# Reading a helix through one glutamate: a nanobody against MgrA

Let me start with a single glutamate. It sits on a helix of the target, with leucines and lysines for neighbours, and one loop of the binder wraps its backbone around it. The target is the HTH-type transcriptional regulator MgrA, from unclassified Cetobacterium, a protein of the DNA-binding helix-turn-helix kind. The binder is a nanobody. Structures and binding effects alike are calculated here; none has been measured.

Target sequence: MNENLAFLVSKLSRYQKKYLNTCLKNTDLEDSQAIVLLKIKEYKSLTPKELFEMRIVEKSSITKILKKLEELEYIKKVYSNNDGRSYSVVVTKKGFEMCSFIEKILLELNLLYKKLASNTFFDDLTKILNEVYDEYI

Starting nanobody: EVQLQASGGGLVQPGGSLRLSCAASGITDEFLNMSWYRQAPGKQREVVATIFLFGLTRYQDSVEGRFTISRDMAKNTVYLQMNSLKPEDTAVYFCNAVDLFDLGKGYWGQGTQVTVSS

In silico complex, binder last:
């Protein structure tokens, strides 16, 4: 058993990824595609460049993820006036319904964490992240 | 070892109703989810309905509004209430559960035949 917190956090992160993919097994999405879809919903409209700058996935992956989400009809491209090459992506009605499911999966995972851990754990984790995490990193 | 036992299939006329049951027995483990699948002759097995650990449900589009998945936690049993049955619902129905703490491990029950015919 490894007692180092860094390894424990890594193990929990791997469990969380597998948990999400297991919940998505009977959908047409994987965890990374689900997270990108949620981000597009959160910001209402994003360009591929804005998604790249969020650093939530590798730059090489974002184009493939957006193509997949469009093929599945979860997002659509909205082209700017007078520029047929620039576009943003927005979530479709079908995409909003999928986002609702993904959000509920994440809520259930949070309930599992609350069942397994004390409030002290959640408070300390939040404190750590507020000190070190920054969306600009 | 966890064992799943499905029951409640049968022959019913279009528009009728059936209630399937799937009882889990063995060492009490928690499941991430429990699901009903179905397989019609010559077709791939497909998910029909899923209920997750804390009660979230998900349905195949073709059955939403007609089928209801529910769970009795005390009996460790999941149910599928099937209303407004159609001939295309004819299939062998299977119960599945996914282990909460070993997410690669799933359990399957034996199938129960549902036939919707006049």
């Amino acid at each position: 058993m490894n007692e180092n917190l860094a390894f424990l956090v890594s193990k929990l992160s791997r469990y969380q990824k597998k948990y999400l993919n297991t919940c998505l097994k009977n959908t047409d999405l994987e965890d990374s595609q689900a997270i990108v879809l949620l981000k597009i919903k959160e910001y209402k409209s994003l360009t591929p460049k804005e998604l790249f700058e969020m650093r939530i996935v590798e730059k090489s992956s974002i184009t493939k993820i957006l193509k997949k989400l469009e093929e599945l009809e979860y997002i659509k491209k909205v082209y700017s006036n007078n520029d047929g090459r620039s576009y943003s992506v927005v979530v479709t009605k079908k995409g909003f319904e999928m986002c609702s499911f993904i959000e509920k999966i994440l809520l259930e995972l949070n309930l599992l964490y609350k069942k397994l851990a004390s409030n002290t754990f959640f408070d300390d984790l939040t404190k750590i992240l507020n000190e070190v995490y920054d969306e600009y990193i | 070892e966890v064992q799943l036992q499905a029951s409640g299939g049968g022959l019913v006329q279009p528009g009728g109703s059936l209630r399937l049951s799937c009882a889990a027995s063995g060492i009490t483990d928690e499941f991430l989810n429990m699901s009903w699948y179905r397989q019609a002759p010559g077709k791939q097995r497909e998910v029909v309905a899923t209920i997750f650990l804390f009660g979230l449900t998900r349905y195949q589009d073709s059955v939403e509004g007609r089928f209801t998945i529910s769970r009795d936690m005390a009996k460790n049993t999941v149910y599928l209430q099937m209303n407004s049955l159609k001939p295309e619902d004819t299939a062998v129905y299977f119960c599945n559960a996914v282990d909460l703490f070993d997410l690669g491990k799933g359990y399957w029950g034996q199938g129960t035949q549902v036939t919707v015919s006049s």

Residues are numbered sequentially along each chain, not by an antibody scheme.

## The glutamate and its surroundings

The glutamate is the target's Glu108. In the starting model, four consecutive CDR2 residues of the binder, Leu53, Phe54, Gly55 and Leu56, each hydrogen-bond to it through their backbones. Their side chains have other work: Phe54 lies against the target's Leu111 and Leu112, while Leu56 covers Phe101, Lys104 and Ile105. Nearby, binder residues Phe52 and Arg58 also rest on Phe101.

CDR3 adds Leu100, against Leu112, and Leu103, against Tyr15, Lys18 and Tyr19. In CDR1, Leu32 meets Tyr19, Thr22 and Cys23, and Glu30 pairs with Lys115. So the surface is greasy, with charges set around it. This starting design is our first baseline.

## CDR2 and CDR3 along the helix

The first mutant carries two replacements, Phe54 to Arg in CDR2 and Phe101 to Arg in CDR3. Together they are predicted to be severely damaging, and the baseline stays. The old Phe54 packs on Glu108, Leu111 and Leu112, whereas the binder's Phe101 only grazes Leu116. With both arginines in place, the model finds no placement it can trust. Putting positive charge beside leucines and a lysine probably suits this patch poorly, but the pair cannot tell us which arginine matters more.

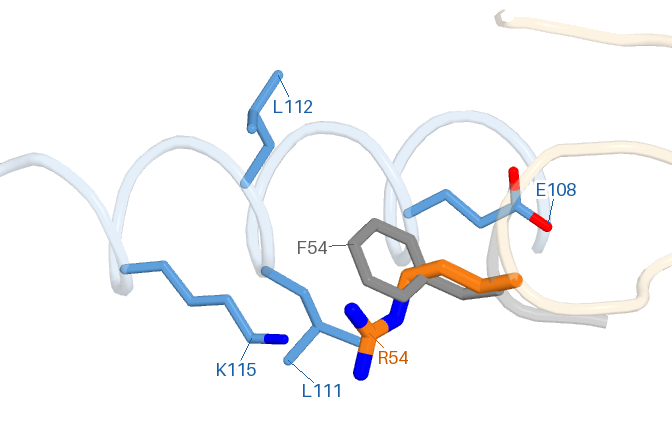
Phe54 to Arg in close-up, with the old side chain in gray, the new one in orange and the target's Glu108, Leu111, Leu112 and Lys115 in blue. Dashes in these pictures mark polar contacts in a single prediction; the description keeps to bonds found in a majority of the models.

Next comes Gly104 to Asp, in CDR3. This mutant is expected to be a stronger binder, and it becomes the new baseline. Gly104 has no side chain and hardly meets the target's Lys18; Asp104 forms a salt bridge with it. The likely reason is simple: a negative charge now faces a positive one.

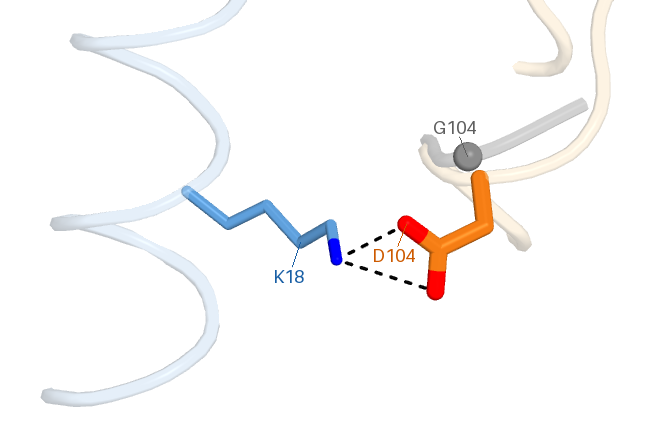
Gly104 to Asp in close-up, with the target's Lys18.

With Asp104 kept, consider Arg58 to Asn, at the end of CDR2. The replacement is predicted to diminish binding greatly, so the baseline holds. Asn58 still packs on the target's Phe101, as Arg58 does. The losses lie elsewhere: Leu32 leaves Thr22, Phe52 leaves Phe101, and Leu53 gives up its backbone hydrogen bond to Glu108, while Leu56 gains packing on Glu108. Perhaps the shorter asparagine supports this region less well than the long arginine.

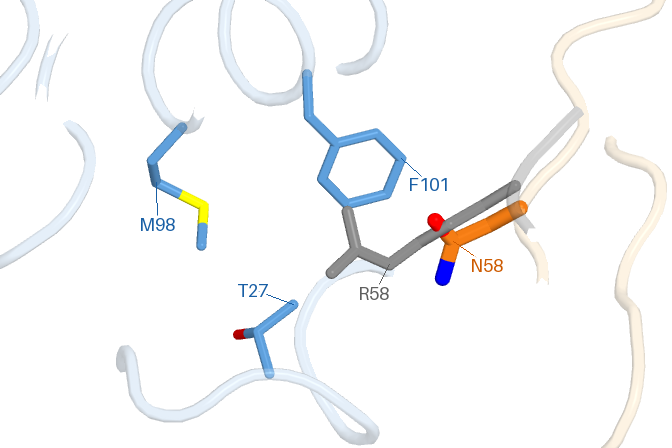
Arg58 to Asn in close-up, with the target's Thr27, Met98 and Phe101.

Another double mutant follows: Phe54 to Leu, with Leu100 to Phe in CDR3. It is expected to be a far weaker binder and is set aside. In the baseline, Phe54 covers Leu111 and Leu112, and Leu100 packs on Leu112 while its backbone bonds to Tyr15. The new model gives no dependable view of either residue. Both replacements are still greasy, so hydrophobicity alone seems not to be enough; shape or size may count, though the two effects stay tangled.

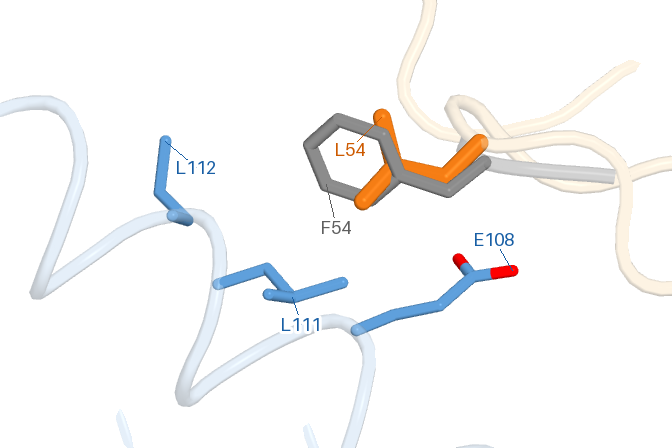
Phe54 to Leu in close-up, with the target's Glu108, Leu111 and Leu112.

Now position 54 changes alone, Phe54 to Asn. Again binding is predicted to fall steeply, and the baseline is unchanged. Asn54 keeps its packing on Glu108 but loses both leucines and the backbone hydrogen bond. Leu53 also lets go of Glu108 and Leu112. New contacts do appear, including a hydrogen bond from Thr50 to the target's Asn26, yet they do not make up the difference. A small polar side chain is probably a poor match for the two leucines.

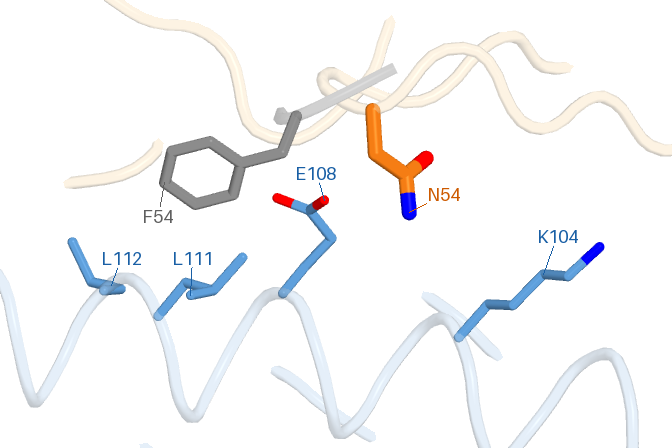
Phe54 to Asn in close-up, with the target's Lys104, Glu108, Leu111 and Leu112.

## From the CDR1 edge back to the leucines

At the rim, in CDR1, we try Glu30 to Asp. The replacement is predicted to be tolerated, with no real change in binding, and the baseline is kept. Glu30 has a salt bridge with the target's Lys115; Asp30, with the same charge on a shorter side chain, has no lasting contact. That suggests this salt bridge contributes little to the prediction.

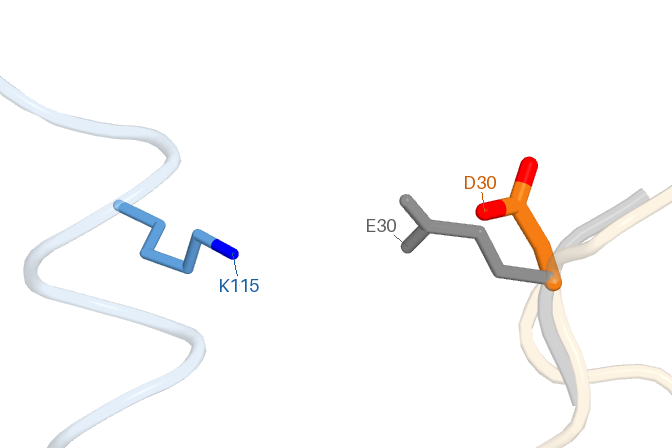
Glu30 to Asp in close-up, with the target's Lys115.

Back in the centre, one mutant combines Leu56 to Ala in CDR2 with Leu100 to Phe in CDR3. The pair is predicted to be heavily damaging and goes no further. Leu56 normally covers Phe101, Lys104 and Ile105, and Leu100 packs on Leu112. Here too the model fails to settle on a reliable arrangement. Alanine offers much less greasy surface than leucine, which may hurt, but Phe100 is present as well and the blame cannot be divided.

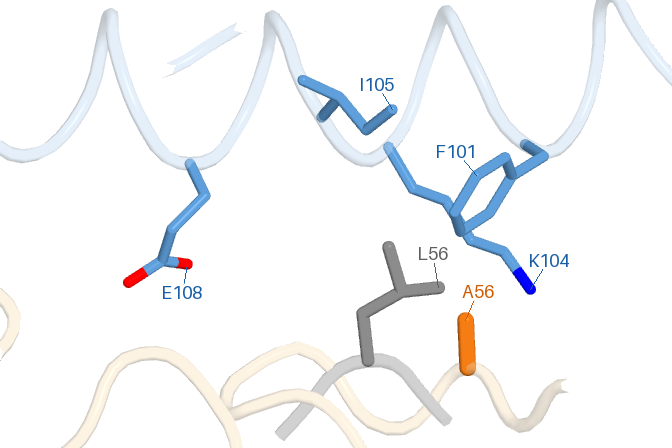
Leu56 to Ala in close-up, with the target's Phe101, Lys104, Ile105 and Glu108.

What about position 100 by itself, as Leu100 to Trp? This mutant is expected to be a weaker binder, and the baseline remains. Trp100 keeps the backbone hydrogen bond to Tyr15 and the packing on Leu112, and even reaches Leu116. Meanwhile Tyr37 loses its hydrogen bond to Asn26, and Leu53 its packing on Leu112. The bulk of tryptophan may disturb its neighbours more than its extra contact repays.

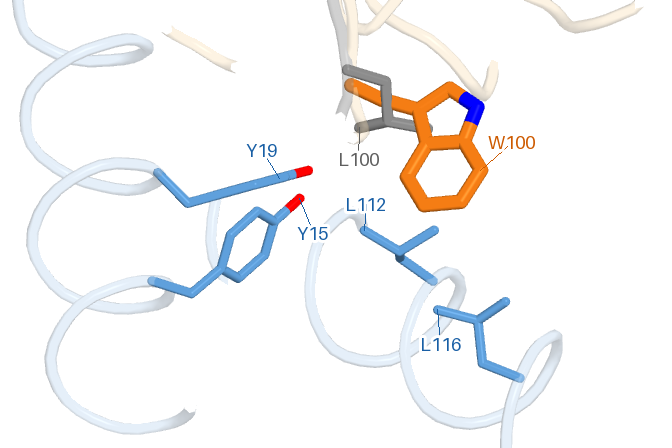
Leu100 to Trp in close-up, with the target's Tyr15, Tyr19, Leu112 and Leu116.

Leu53 to Val, in CDR2, trims a greasy side chain. It is predicted to make no appreciable difference, and the baseline carries on without it. Leu53 packs on Leu112 and bonds to Glu108 through its backbone; Val53 does neither, and only brushes Tyr19 and Glu108. On paper that is a real loss, and the contacts do not explain why the prediction holds steady.

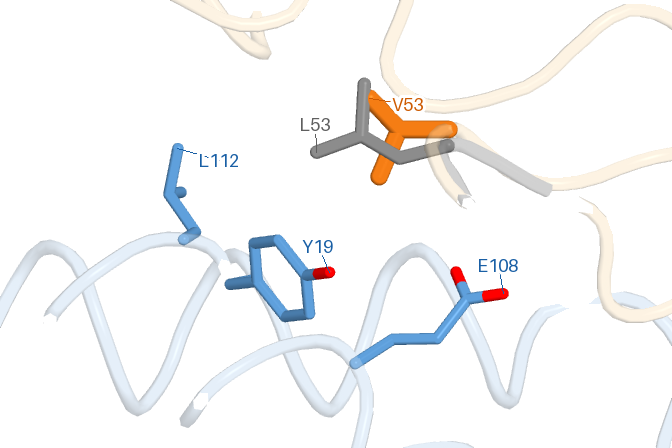
Leu53 to Val in close-up, with the target's Tyr19, Glu108 and Leu112.

The same position returns as Leu53 to Arg, joined by Asn33 to Tyr in CDR1. Together they are predicted to diminish binding, and the baseline stands. Tyr33 gains packing on Thr22, where Asn33 hardly reaches, but Arg53 finds no stable partner on the target. Glu30, Tyr37 and Phe54 each lose a polar contact too. A charged side chain probably gains little beside Leu112, though the pairing leaves each share open.

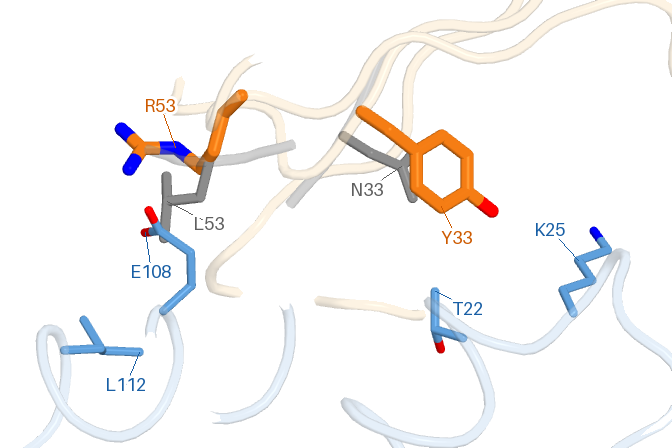
Leu53 to Arg and Asn33 to Tyr in close-up, with the target's Thr22, Lys25, Glu108 and Leu112.

## The tip of CDR2 and its flanks

At the tip, Phe54 to Tyr is combined with Gly55 to Ser. The double mutant is predicted to boost binding and becomes the baseline, carrying Tyr54, Ser55 and Asp104. Tyr54 keeps its backbone bond to Glu108 and its packing on Glu108 and Leu111; its packing on Leu112 gives way to a side-chain hydrogen bond with that residue's backbone. Ser55 makes the same backbone bond as Gly55. Tyrosine's ring plus a hydroxyl may suit this mixed patch, but serine's share is not separated here.

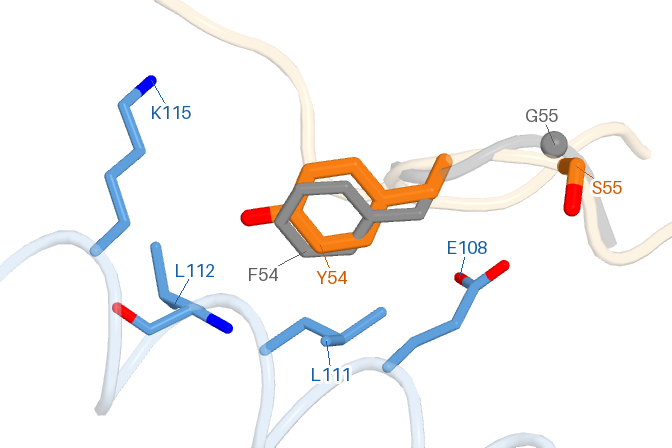
Phe54 to Tyr and Gly55 to Ser in close-up, with the target's Glu108, Leu111, Leu112 and Lys115.

Arg58 to Asn now gets a second hearing, in this new setting. It is expected to be a weaker binder once more, if less drastically than before, and the baseline keeps Arg58. Packing on Phe101 again survives, and the one listed loss is the hydrogen bond from Tyr37 to Asn26. The shorter side chain remains a plausible cause.

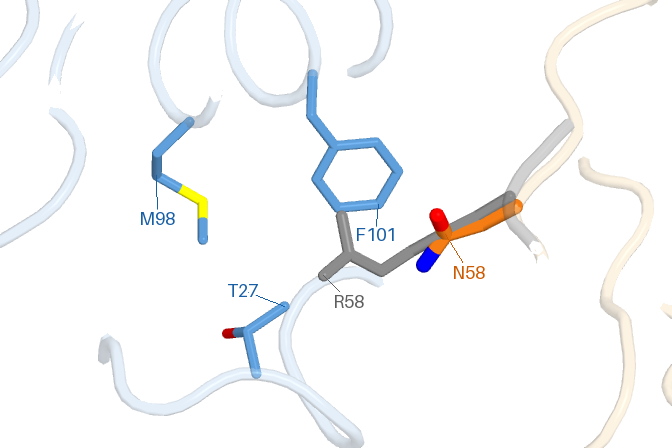
Arg58 to Asn in close-up on the newer baseline, with the target's Thr27, Met98 and Phe101.

Tyr54 to Thr keeps a hydroxyl but removes the ring. The mutant is predicted to be strongly damaging, and Tyr54 stays. Thr54 packs on Glu108 and hydrogen-bonds to it through its side chain, but contact with Leu111 and Leu112 is gone, and Leu53 loses its hold on Glu108 and Leu112. The missing aromatic surface is the likely problem.

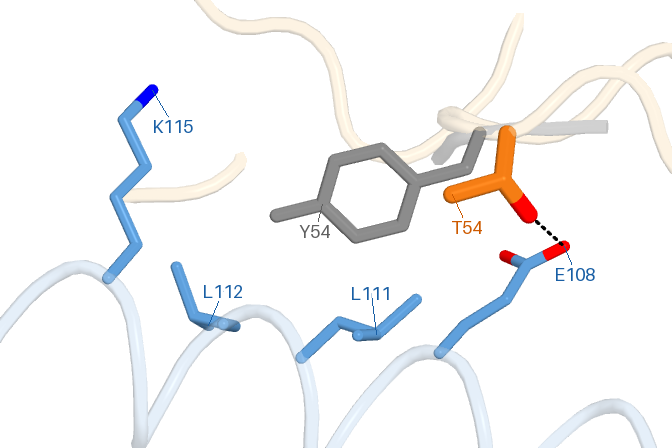
Tyr54 to Thr in close-up, with the target's Glu108, Leu111, Leu112 and Lys115.

Two CDR2 replacements come next, Leu56 to Ser and Arg58 to Asn. The combination is predicted to be damaging, and the baseline does not move. Ser56 keeps the backbone bond to Glu108 and adds a side-chain one, but gives up Phe101, Lys104 and Ile105. Asn58 stays on Phe101. Swapping grease for polarity at 56 may cost something, yet Arg58 to Asn is already harmful alone, so this pair does not prove it.

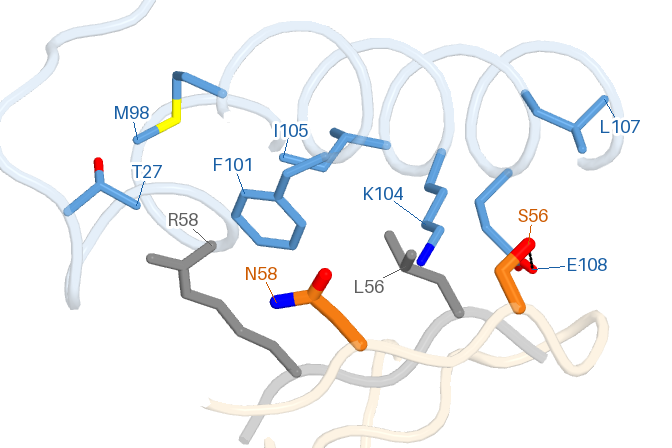
Leu56 to Ser and Arg58 to Asn in close-up, with the target's Thr27, Met98, Phe101, Lys104, Ile105, Leu107 and Glu108.

Ser55 to Gly is then paired with Arg58 to Asn. This mutant is expected to be a much weaker binder, and the baseline survives. Gly55 retains the backbone bond to Glu108, and the contacts otherwise match those of Arg58 to Asn alone. Since the predicted loss is larger than for that single replacement, Ser55 seems to help, although the contacts do not show how.

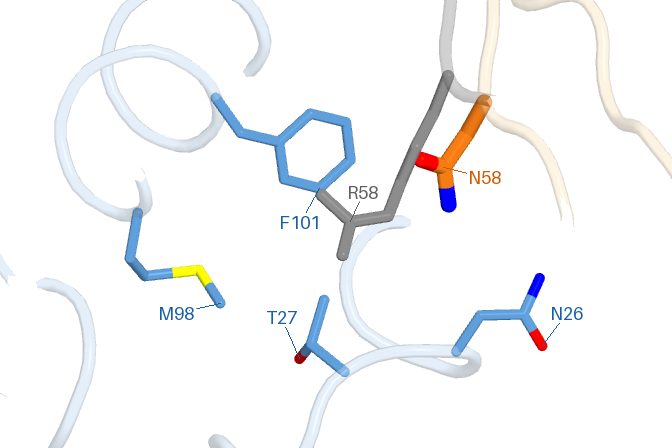
Arg58 to Asn in close-up, from the mutant that also carries Ser55 to Gly, with the target's Asn26, Thr27, Met98 and Phe101.

Finally, Asn33 to Glu in CDR1 is joined with Ser55 to Lys in CDR2. The pair is predicted to be severely damaging, so the baseline is retained. Asn33 has only a faint touch on Thr22, and Ser55 bonds to Glu108 through its backbone; the mutant's model is too uncertain to show what replaces them. New charge at two neutral positions may be unwelcome, but neither is tested alone.

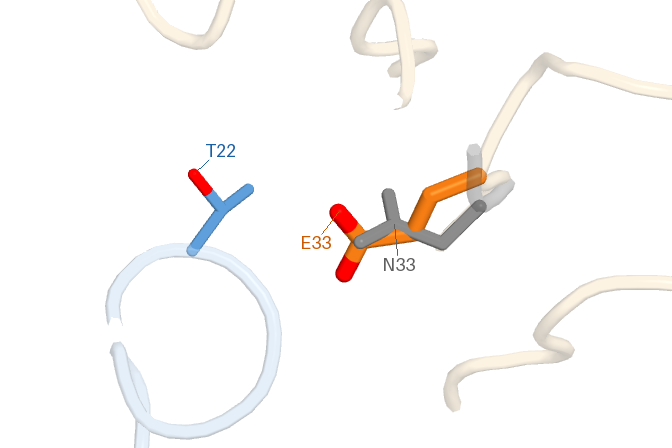
Asn33 to Glu in close-up, laid onto the earlier design's pose, with the target's Thr22.

The overall best is therefore the design with Tyr54, Ser55 and Asp104, expected to be a far stronger binder than the start.

Final design: EVQLQASGGGLVQPGGSLRLSCAASGITDEFLNMSWYRQAPGKQREVVATIFLYSLTRYQDSVEGRFTISRDMAKNTVYLQMNSLKPEDTAVYFCNAVDLFDLDKGYWGQGTQVTVSS

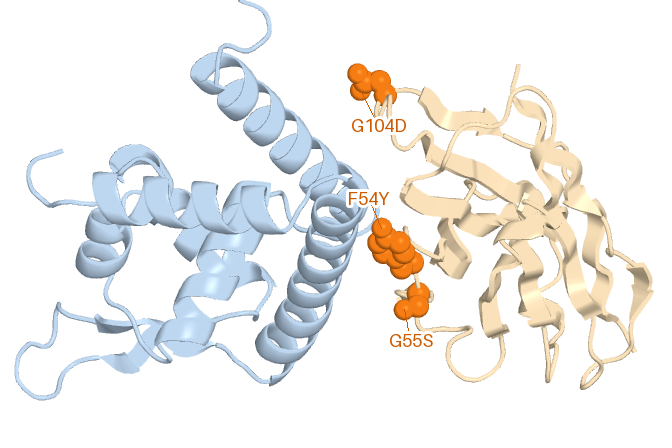
The whole final complex, target in pale blue and binder in pale orange, with the side chains that differ from the start as orange spheres.

## What this target wants from a binder

The predictions favor a CDR2 loop that holds the target's Glu108 with its backbone and spends its side chains on the surroundings. Position 54 matters most clearly: it wants an aromatic ring, and tyrosine looks best, though it arrives together with Ser55. Asparagine and threonine each fail there alone; arginine and leucine fail only in company. At 55, serine appears preferable to glycine, and lysine is doubtful.

Keep Arg58, since asparagine is unfavorable on both baselines. Keep Leu100, because tryptophan is worse alone and phenylalanine appears only in failing pairs. Leu56 is a sensible greasy cover for Phe101 and Ile105, but no replacement there is tested alone. Position 53 accepts valine; arginine there is suspect.

For charge, an acid at 104 facing Lys18 is favored, while the pairing of Glu30 with Lys115 seems dispensable. Above all, avoid trading the ring at 54 for something small and polar, and be wary of new charge near the leucines. Leu32, Phe52 and Leu103 also line the modelled interface, but they are never varied, so their importance remains a guess.